The target is the RuvB C-terminal winged helix domain.

Target sequence: MIDNRAYKLLKRIYKKGRLPLLEISQITGVDEAKQPSSITSALKREKFISIWDTDKVIDELGDREWGGYAITLEGRAYVEKRRRETRNFWVPYSITTLVALLSLVTSIAEHWGTIMSWFAS

Starting nanobody, numbered sequentially rather than by an antibody scheme: QVQLAESGGGLVQPGGSLRLSCSASGGSISRYAVGWYRQAPGKQRELVASIYSASSGYTNYADSVKGRFTISRDNVEKRVYLEMNNLKPEDTAVYYCNAYYPDEDYWGQGTQVTVSS

Folding the sequences together gives this model.
Amino acid sequence: MIDNRAYKLLKRIYKKGRLPLLEISQITGVDEAKQPSSITSALKREKFISIWDTDKVIDELGDREWGGYAITLEGRAYVEKRRRETRNFWVPYSITTLVALLSLVTSIAEHWGTIMSWFAS
Amino acid sequence: QVQLAESGGGLVQPGGSLRLSCSASGGSISRYAVGWYRQAPGKQRELVASIYSASSGYTNYADSVKGRFTISRDNVEKRVYLEMNNLKPEDTAVYYCNAYYPDEDYWGQGTQVTVSS
């Protein structure tokens, strides 16, 4: 389970598939190149993100440039599940609230004559 | 196992210049984000400058050294440098190189920089 700040970052990475290290640092407010923030560490611990190295080879040993983080299959599944759970909760709640409001309006309309007689007296 | 070596420290007069160098043995420094830290006697270690591996080598500096210090990366020599100009007595400290990549955090032993008349 991750908190809302970590989930917000995960959704940003989900949208593009991966994010550069500088952009992640701007979101977290921490220089991620020096030390991972608590939210980046949580996402990595849950295996929702992985290290992303770019295609640029930077030495003769074959090392590639550290670009940032990419979302994993586990991370994608988590975002999609959490979105379904949010939708499945709020859509029925919204419908029930609208039905209740419509019922109240209908009741007022059906009894309008009685209500108006209270004020005519 | 990466081991970092700093060099280029020494004694210099106020207004002088030094160039610190950081290199790695047991591997390459090129893929790491590199930071220079300093620690004066009785004070906590502070970040002086950093340079990313990615994002065209994005650099960041402490306010106290902006305009005087420059961090750079040399791809041919596989070293990271800290060019220190217009040195002041308050820059006197042990300077440490740090190389960072997730799950890898390496430090050098430090090099003394002394600015004194």

All structures and binding changes here are predictions from a computational model, not measurements.

## Round 1: Tyr52Leu + Tyr100Met

Aliphatic side chains replace tyrosines in the nanobody's CDR2 and CDR3. The starting design has no reliable pose, so neither has known contacts. The variant ranks worse. It cannot be placed reliably either, leaving no contacts to explain the drop.

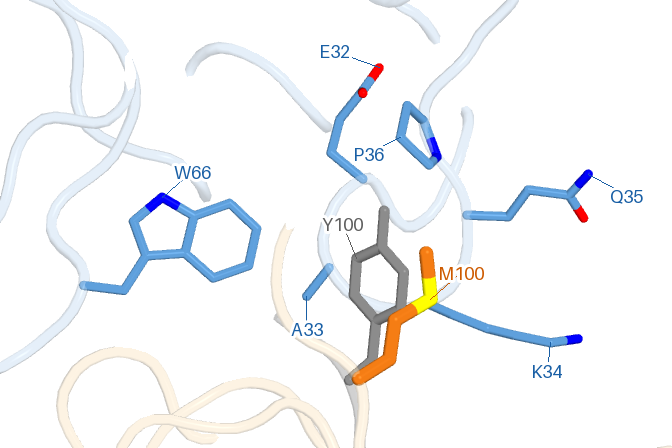
Tyr100Met near target Lys34, Pro36 and Trp66, with old side chains gray, new ones orange and target residues blue. Each close-up shows one of several predicted models, with close polar atoms joined by dashes; the text counts only contacts that most of the models share.

## Round 2: Pro102Trp

CDR3's Pro102, also without known contacts, becomes tryptophan. This outperforms the start in silico and becomes the baseline. A credible pose emerges, with Trp102 against target Lys44, Ser50, Ile51 and Tyr69 and a backbone hydrogen bond to Lys44. The large ring probably anchors the loop on this partly hydrophobic patch, and removing proline also frees the backbone.

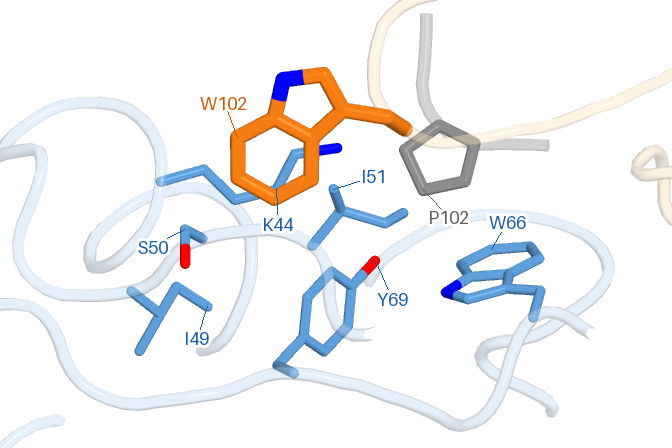
Pro102Trp with target Lys44, Ser50, Ile51 and Tyr69.

## Round 3: Ala33Leu + Tyr100His

The binder's Ala33, in CDR1, touches the target's own Ala33 and Trp66. CDR3's Tyr100 covers target residues Ala33 through Pro36, plus Trp66. The pair underperforms in silico and is dropped. The pose becomes uncertain, perhaps because leucine crowds a tight spot or histidine covers less surface.

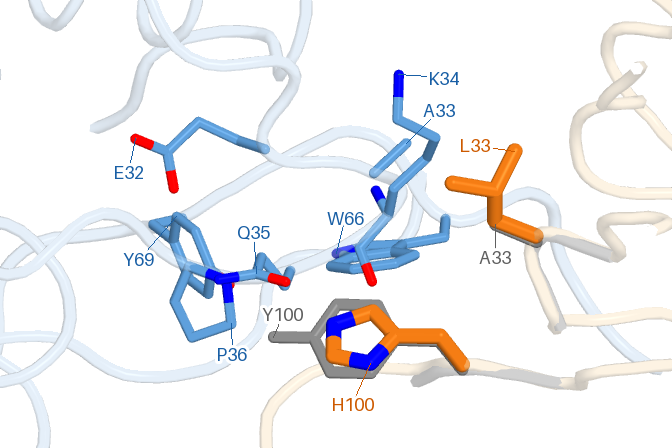
Ala33Leu + Tyr100His, overlaid on the earlier pose, near target Ala33, Lys34 and Trp66.

## Round 4: Ser50Ile + Tyr58Arg

In CDR2, binder Ser50 grazes target Asp31, and Tyr58 rests on target Leu22. The ranking is essentially unchanged, so the baseline stays. Ile50 reaches target Lys34, but Arg58 finds no stable partner, and binder Ala33 and Tyr52 lose packing contacts. Gains and losses may cancel.

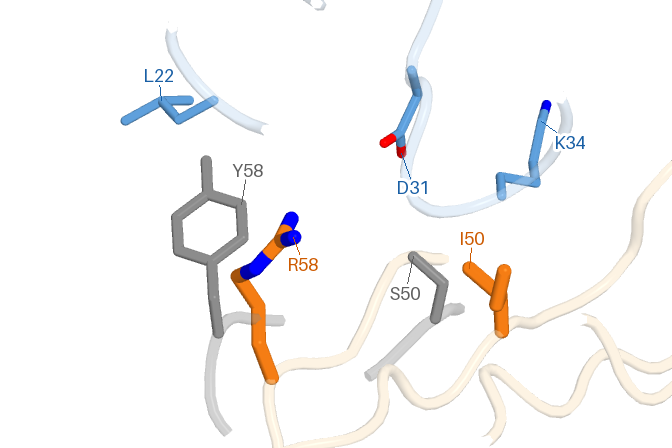
Ser50Ile + Tyr58Arg with target Leu22, Asp31 and Lys34.

## Round 5: Arg31Pro + Trp102Ile

CDR1's Arg31 lightly brushes target Ile58, Asp63, Arg64 and Trp66, while Trp102 holds the patch around target Ile51 and Tyr69. This variant ranks far worse and has no dependable pose. Given round 2, losing the tryptophan is the likelier cause, although proline could also distort CDR1.

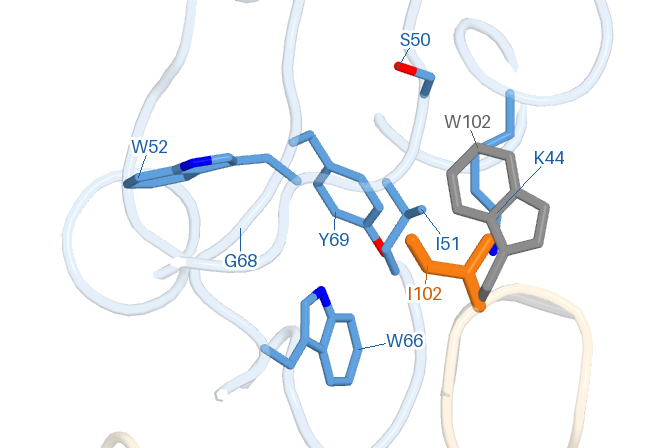
Trp102Ile, overlaid on the earlier pose, near target Lys44, Ile51 and Tyr69.

## Round 6: Tyr52Arg + Ser53Thr

Binder Tyr52 lies against target Leu21, Leu22 and Ala33 and hydrogen-bonds to Asp31. Its neighbor Ser53 bonds to the backbone of target Trp66. Together the substitutions rank worse, and the model can no longer place the nanobody. Arginine's charge plausibly suits the leucines poorly, or threonine's extra methyl may interfere.

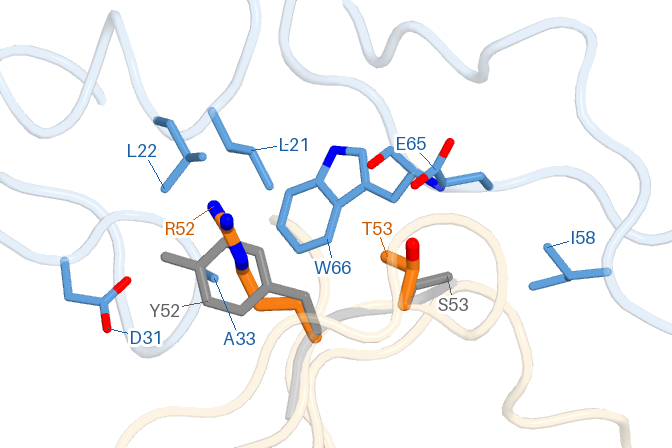
Tyr52Arg + Ser53Thr, overlaid on the earlier pose, near target Leu21, Leu22, Asp31 and Trp66.

## Round 7: Ser30Val + Tyr58Ile

CDR1's Ser30 contacts target Ile58, and the binder's Tyr58 contacts target Leu22. The result underperforms by a wide margin in silico. No reliable pose remains, and the old contacts don't explain why, since both replacements look compatible with hydrophobic partners.

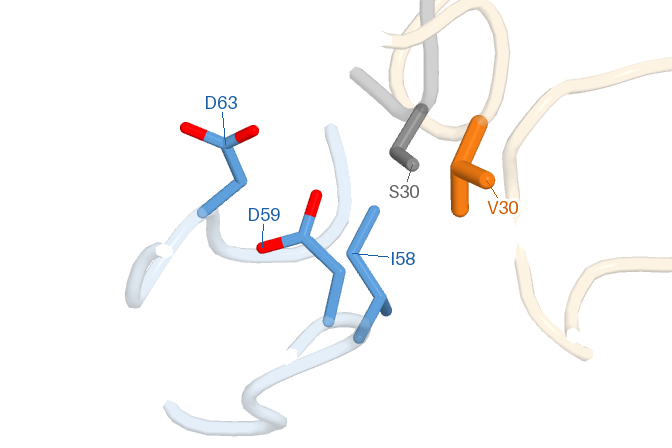
Ser30Val near target Ile58, Asp59 and Asp63.

## Round 8: Ser28Tyr + Ala33Ser

In CDR1, Ser28 hydrogen-bonds to target Asp59, and binder Ala33 sits against target Ala33 and Trp66. The variant ranks better, and both substitutions carry forward. Tyr28 spreads along target Asp59, Glu60 and Leu61, hydrogen-bonding to Glu60. Ser33 keeps alanine's contacts and adds a hydrogen bond to the target's Ala33 backbone. Either could help, one by covering more surface, the other by adding a hydroxyl with little bulk.

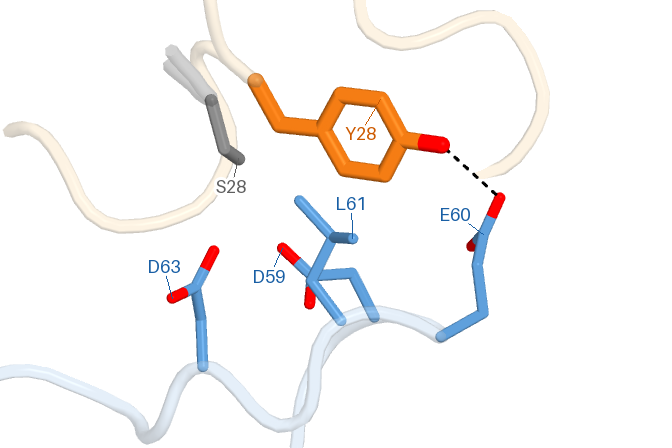
Ser28Tyr with target Asp59, Glu60 and Leu61.

## Round 9: Ser50Tyr + Tyr52Arg

Binder Ser50 now touches target Lys34, while Tyr52 meets target Leu22 and Ala33 and hydrogen-bonds to Ser25. The pair ranks far worse than the baseline. As in round 6, a design carrying Arg52 has no trustworthy pose, which casts suspicion on that charge, though Tyr50 may also be too bulky.

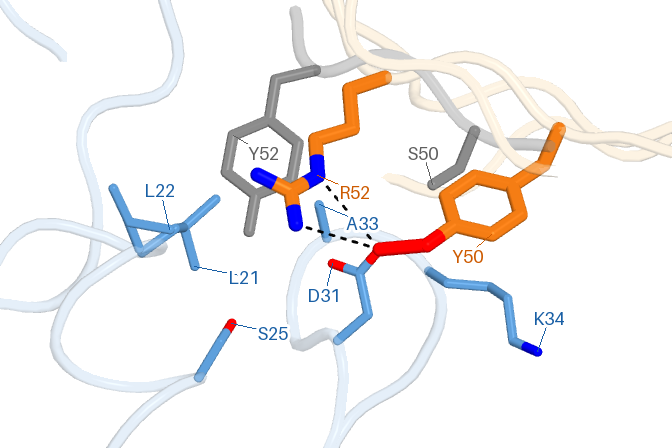
Ser50Tyr + Tyr52Arg near target Leu22, Ser25, Asp31 and Lys34.

## Round 10: Arg31Met + Tyr101Phe

Binder Arg31 lies against target Asp63. CDR3's Tyr101 contacts target Ile51, Asp53 and Trp66, with a hydrogen bond to Asp53. In silico, the variant underperforms badly and loses its defined pose. The substitutions remove a positive charge and a hydroxyl, each beside an aspartate, so either loss could leave an acidic group without a partner.

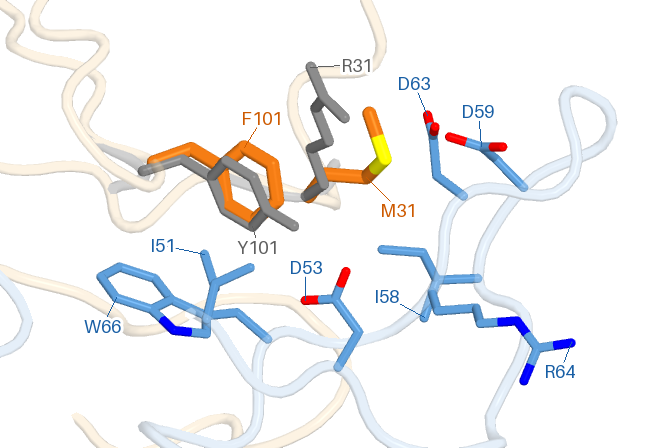
Arg31Met + Tyr101Phe, overlaid on the earlier pose, near target Asp53, Asp63 and Trp66.

## Round 11: Tyr52Met + Asn98Asp

Binder Tyr52 touches target Leu22, Ser25 and Ala33, and CDR3's Asn98 hydrogen-bonds to target Lys34. The variant ranks about level, and neither substitution is kept. Met52 nestles against target Leu21 and Ala33, Asp98 forms a salt bridge with Lys34, and binder Ser30 picks up target Asp59. The salt bridge may offset the lost tyrosine hydrogen bond, or both changes may be neutral.

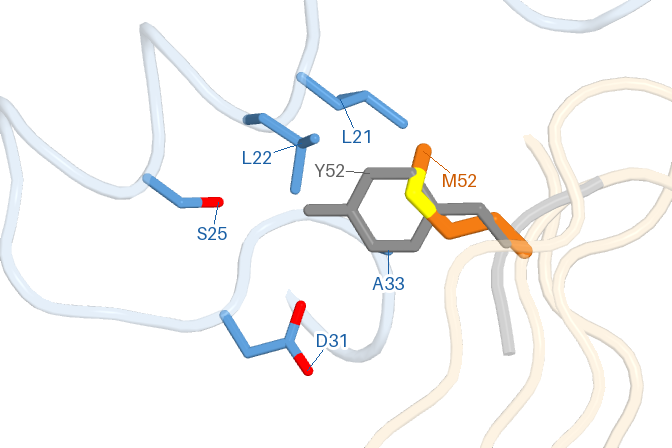
Tyr52Met with target Leu21, Leu22, Ser25 and Ala33.

## Round 12: Ser50Lys + Tyr100Arg

Binder Ser50 and Tyr100 both touch target Lys34, with Tyr100 also covering the surrounding loop and Trp66. This combination ranks far worse. No convincing pose survives, plausibly because the new positive charges repel Lys34 and the aromatic cover is gone.

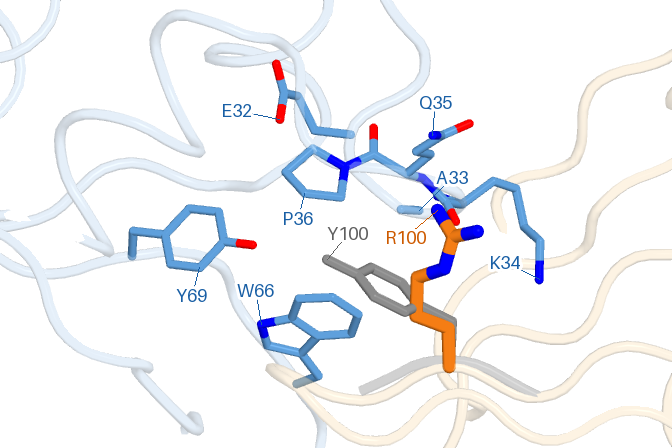
Tyr100Arg, overlaid on the earlier pose, near target Lys34, Pro36 and Trp66.

## Round 13: Arg31Lys + Ser55Lys

Binder Arg31 contacts target Asp63, and CDR2's Ser55 hydrogen-bonds to target Lys56. The double lysine variant outperforms the baseline in silico and replaces it. Lys31 stays against Asp63, Lys55 leans on target Ile58, and binder Ser30 gains target Asp59. Extra positive charge may suit this acidic loop, but the substitutions' separate effects are unknown.

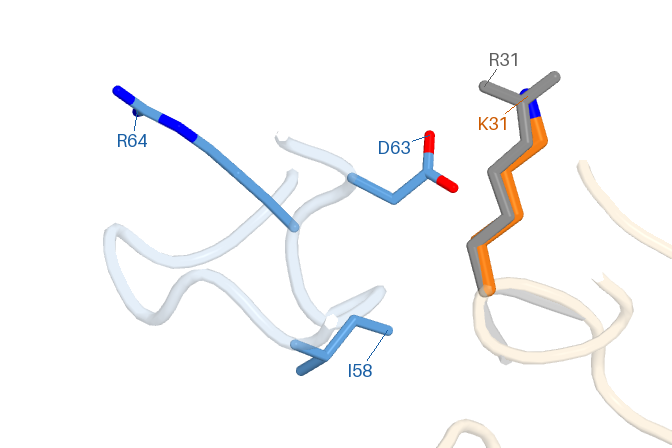
Arg31Lys with target Ile58, Asp63 and Arg64.

## Round 14: Ser33Ala + Tyr101Gly

Binder Ser33 bonds to the target's Ala33 backbone, and Tyr101 spans target Ile51, Asp53 and Trp66. The variant ranks much worse, with no well-defined pose. Alanine at binder position 33 supported a pose earlier, so removing the entire Tyr101 side chain is the likelier cause.

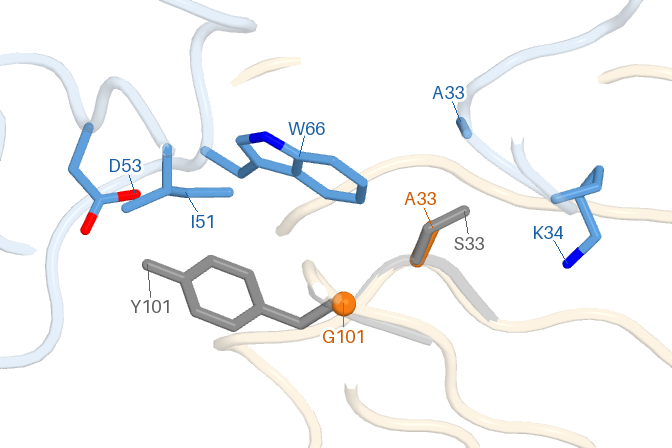
Ser33Ala + Tyr101Gly, overlaid on the earlier pose, near target Ala33, Ile51, Asp53 and Trp66.

## Round 15: Ser33Phe + Ser53Arg

Binder Ser33 fits against target Ala33 and Trp66, while Ser53 only skims target Ile58, Glu65 and Trp66. Enlarging both underperforms heavily in silico. The placement turns unreliable, suggesting that there is too little room beside Trp66 for one or both side chains.

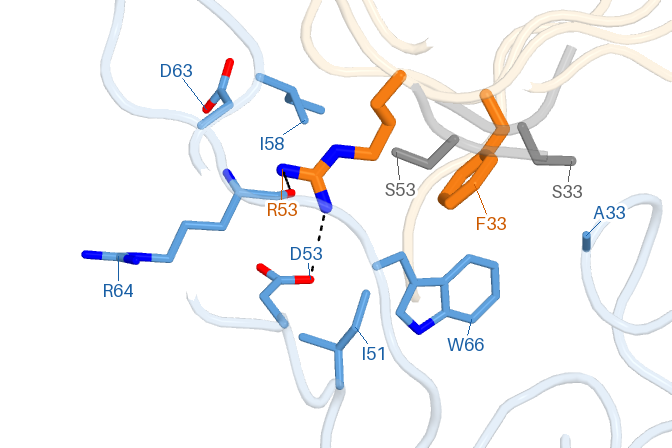
Ser33Phe + Ser53Arg near target Ala33, Ile58 and Trp66.

## Round 16: Ala54Gly + Asp103Tyr

CDR2's Ala54 touches target Ile58, and CDR3's Asp103 forms a salt bridge with target Lys44. The pair ranks better and becomes the baseline. Tyr103 lies along Lys44 and hydrogen-bonds to its backbone. Gly54 only brushes target Ile58 and Glu65, but binder Ser53 now presses on target Trp66, and Lys55 gains a backbone hydrogen bond to Glu65. Glycine may let CDR2 settle closer, and tyrosine packing may outweigh an exposed salt bridge.

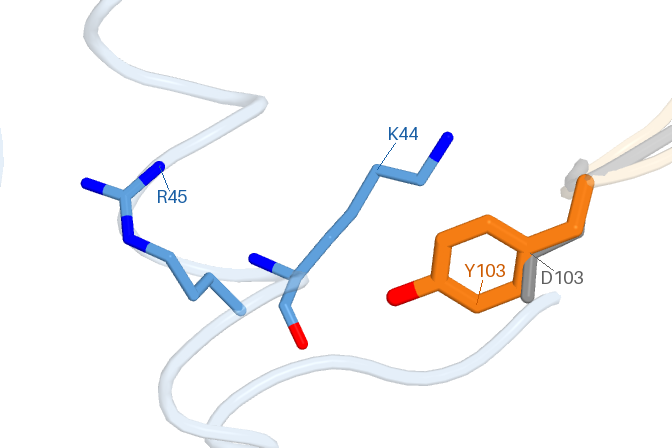
Asp103Tyr with target Lys44 and Arg45.

## Round 17: Ser33Tyr + Tyr101Leu

Binder Ser33 and Tyr101 both contact target Trp66, hydrogen-bonding to the target's Ala33 backbone and Asp53, respectively. The variant ranks far worse and cannot be docked with confidence. Both earlier suspects recur: bulk at position 33 and no hydroxyl at 101.

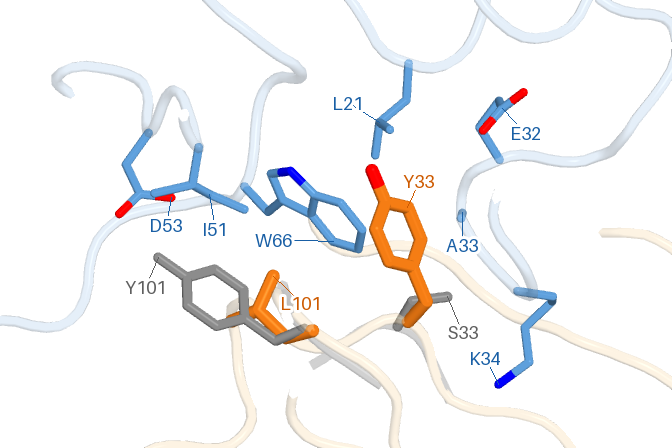
Ser33Tyr + Tyr101Leu, overlaid on the earlier pose, near target Ala33, Asp53 and Trp66.

## Round 18: Val34Gln + Lys55His

CDR1's Val34 has only marginal contact with target Lys34, and binder Lys55 makes a backbone hydrogen bond to target Glu65. These substitutions underperform sharply in silico. Gln34 remains marginal, His55 merely grazes Glu65, and framework Lys78 loses its salt bridge to target Glu60, although binder Ser50 gains a hydrogen bond to target Asp31. The hold on the acidic loop seems to loosen. Position 34 usually faces the nanobody core, so glutamine may also disturb the fold.

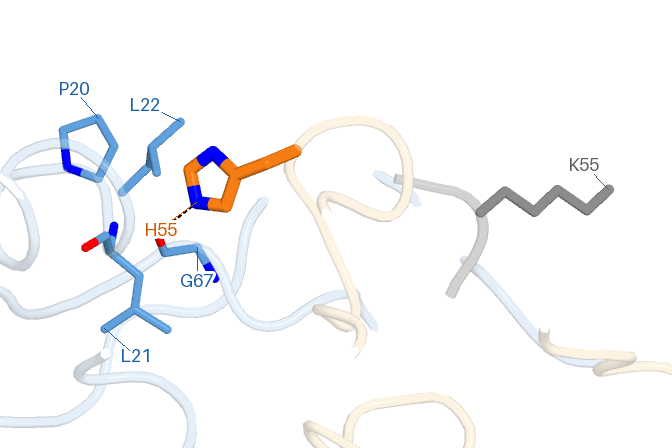
Lys55His, with the old binder overlaid on the new pose, near target Pro20, Leu21, Leu22 and Gly67.

## What the predictions favor

The best design comes from round 16 and carries Ser28Tyr + Arg31Lys + Ala33Ser + Ala54Gly + Ser55Lys + Pro102Trp + Asp103Tyr. It ranks far better than the start, with a moderately confident predicted interface.

Final sequence: QVQLAESGGGLVQPGGSLRLSCSASGGYISKYSVGWYRQAPGKQRELVASIYSGKSGYTNYADSVKGRFTISRDNVEKRVYLEMNNLKPEDTAVYYCNAYYWYEDYWGQGTQVTVSS

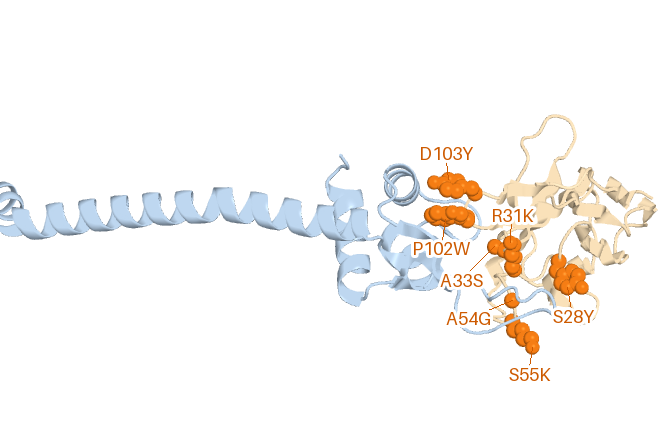
The final complex, with the target pale blue, the binder pale orange and side chains that differ from the start as orange spheres.

Above all, the predictions favor an aromatic CDR3. Tyr100 covers the target's Ala33 to Pro36 loop and Trp66, Tyr101 offers a hydroxyl to target Asp53, Trp102 lies on target Ile51 and Tyr69, and Tyr103 follows target Lys44. Only Trp102's benefit is shown in isolation, so the other preferences are inferred from paired substitutions.

Along the target's acidic Asp59 to Glu65 loop, the favored binder has tyrosine at 28, positive residues at 31, 55 and 78, and glycine at 54. Beside target Trp66, binder positions 33 and 53 appear to need small side chains such as serine. Facing target Leu21 and Leu22, position 52 suits tyrosine, with methionine tolerated alongside Asp98. Target Lys34 accepts asparagine or aspartate at binder position 98.

The predictions argue against bulk at binder positions 33 and 53, arginine at 52, positive charge facing target Lys34, a polar residue at binder position 34, and replacing the CDR3 aromatics at 100 to 102.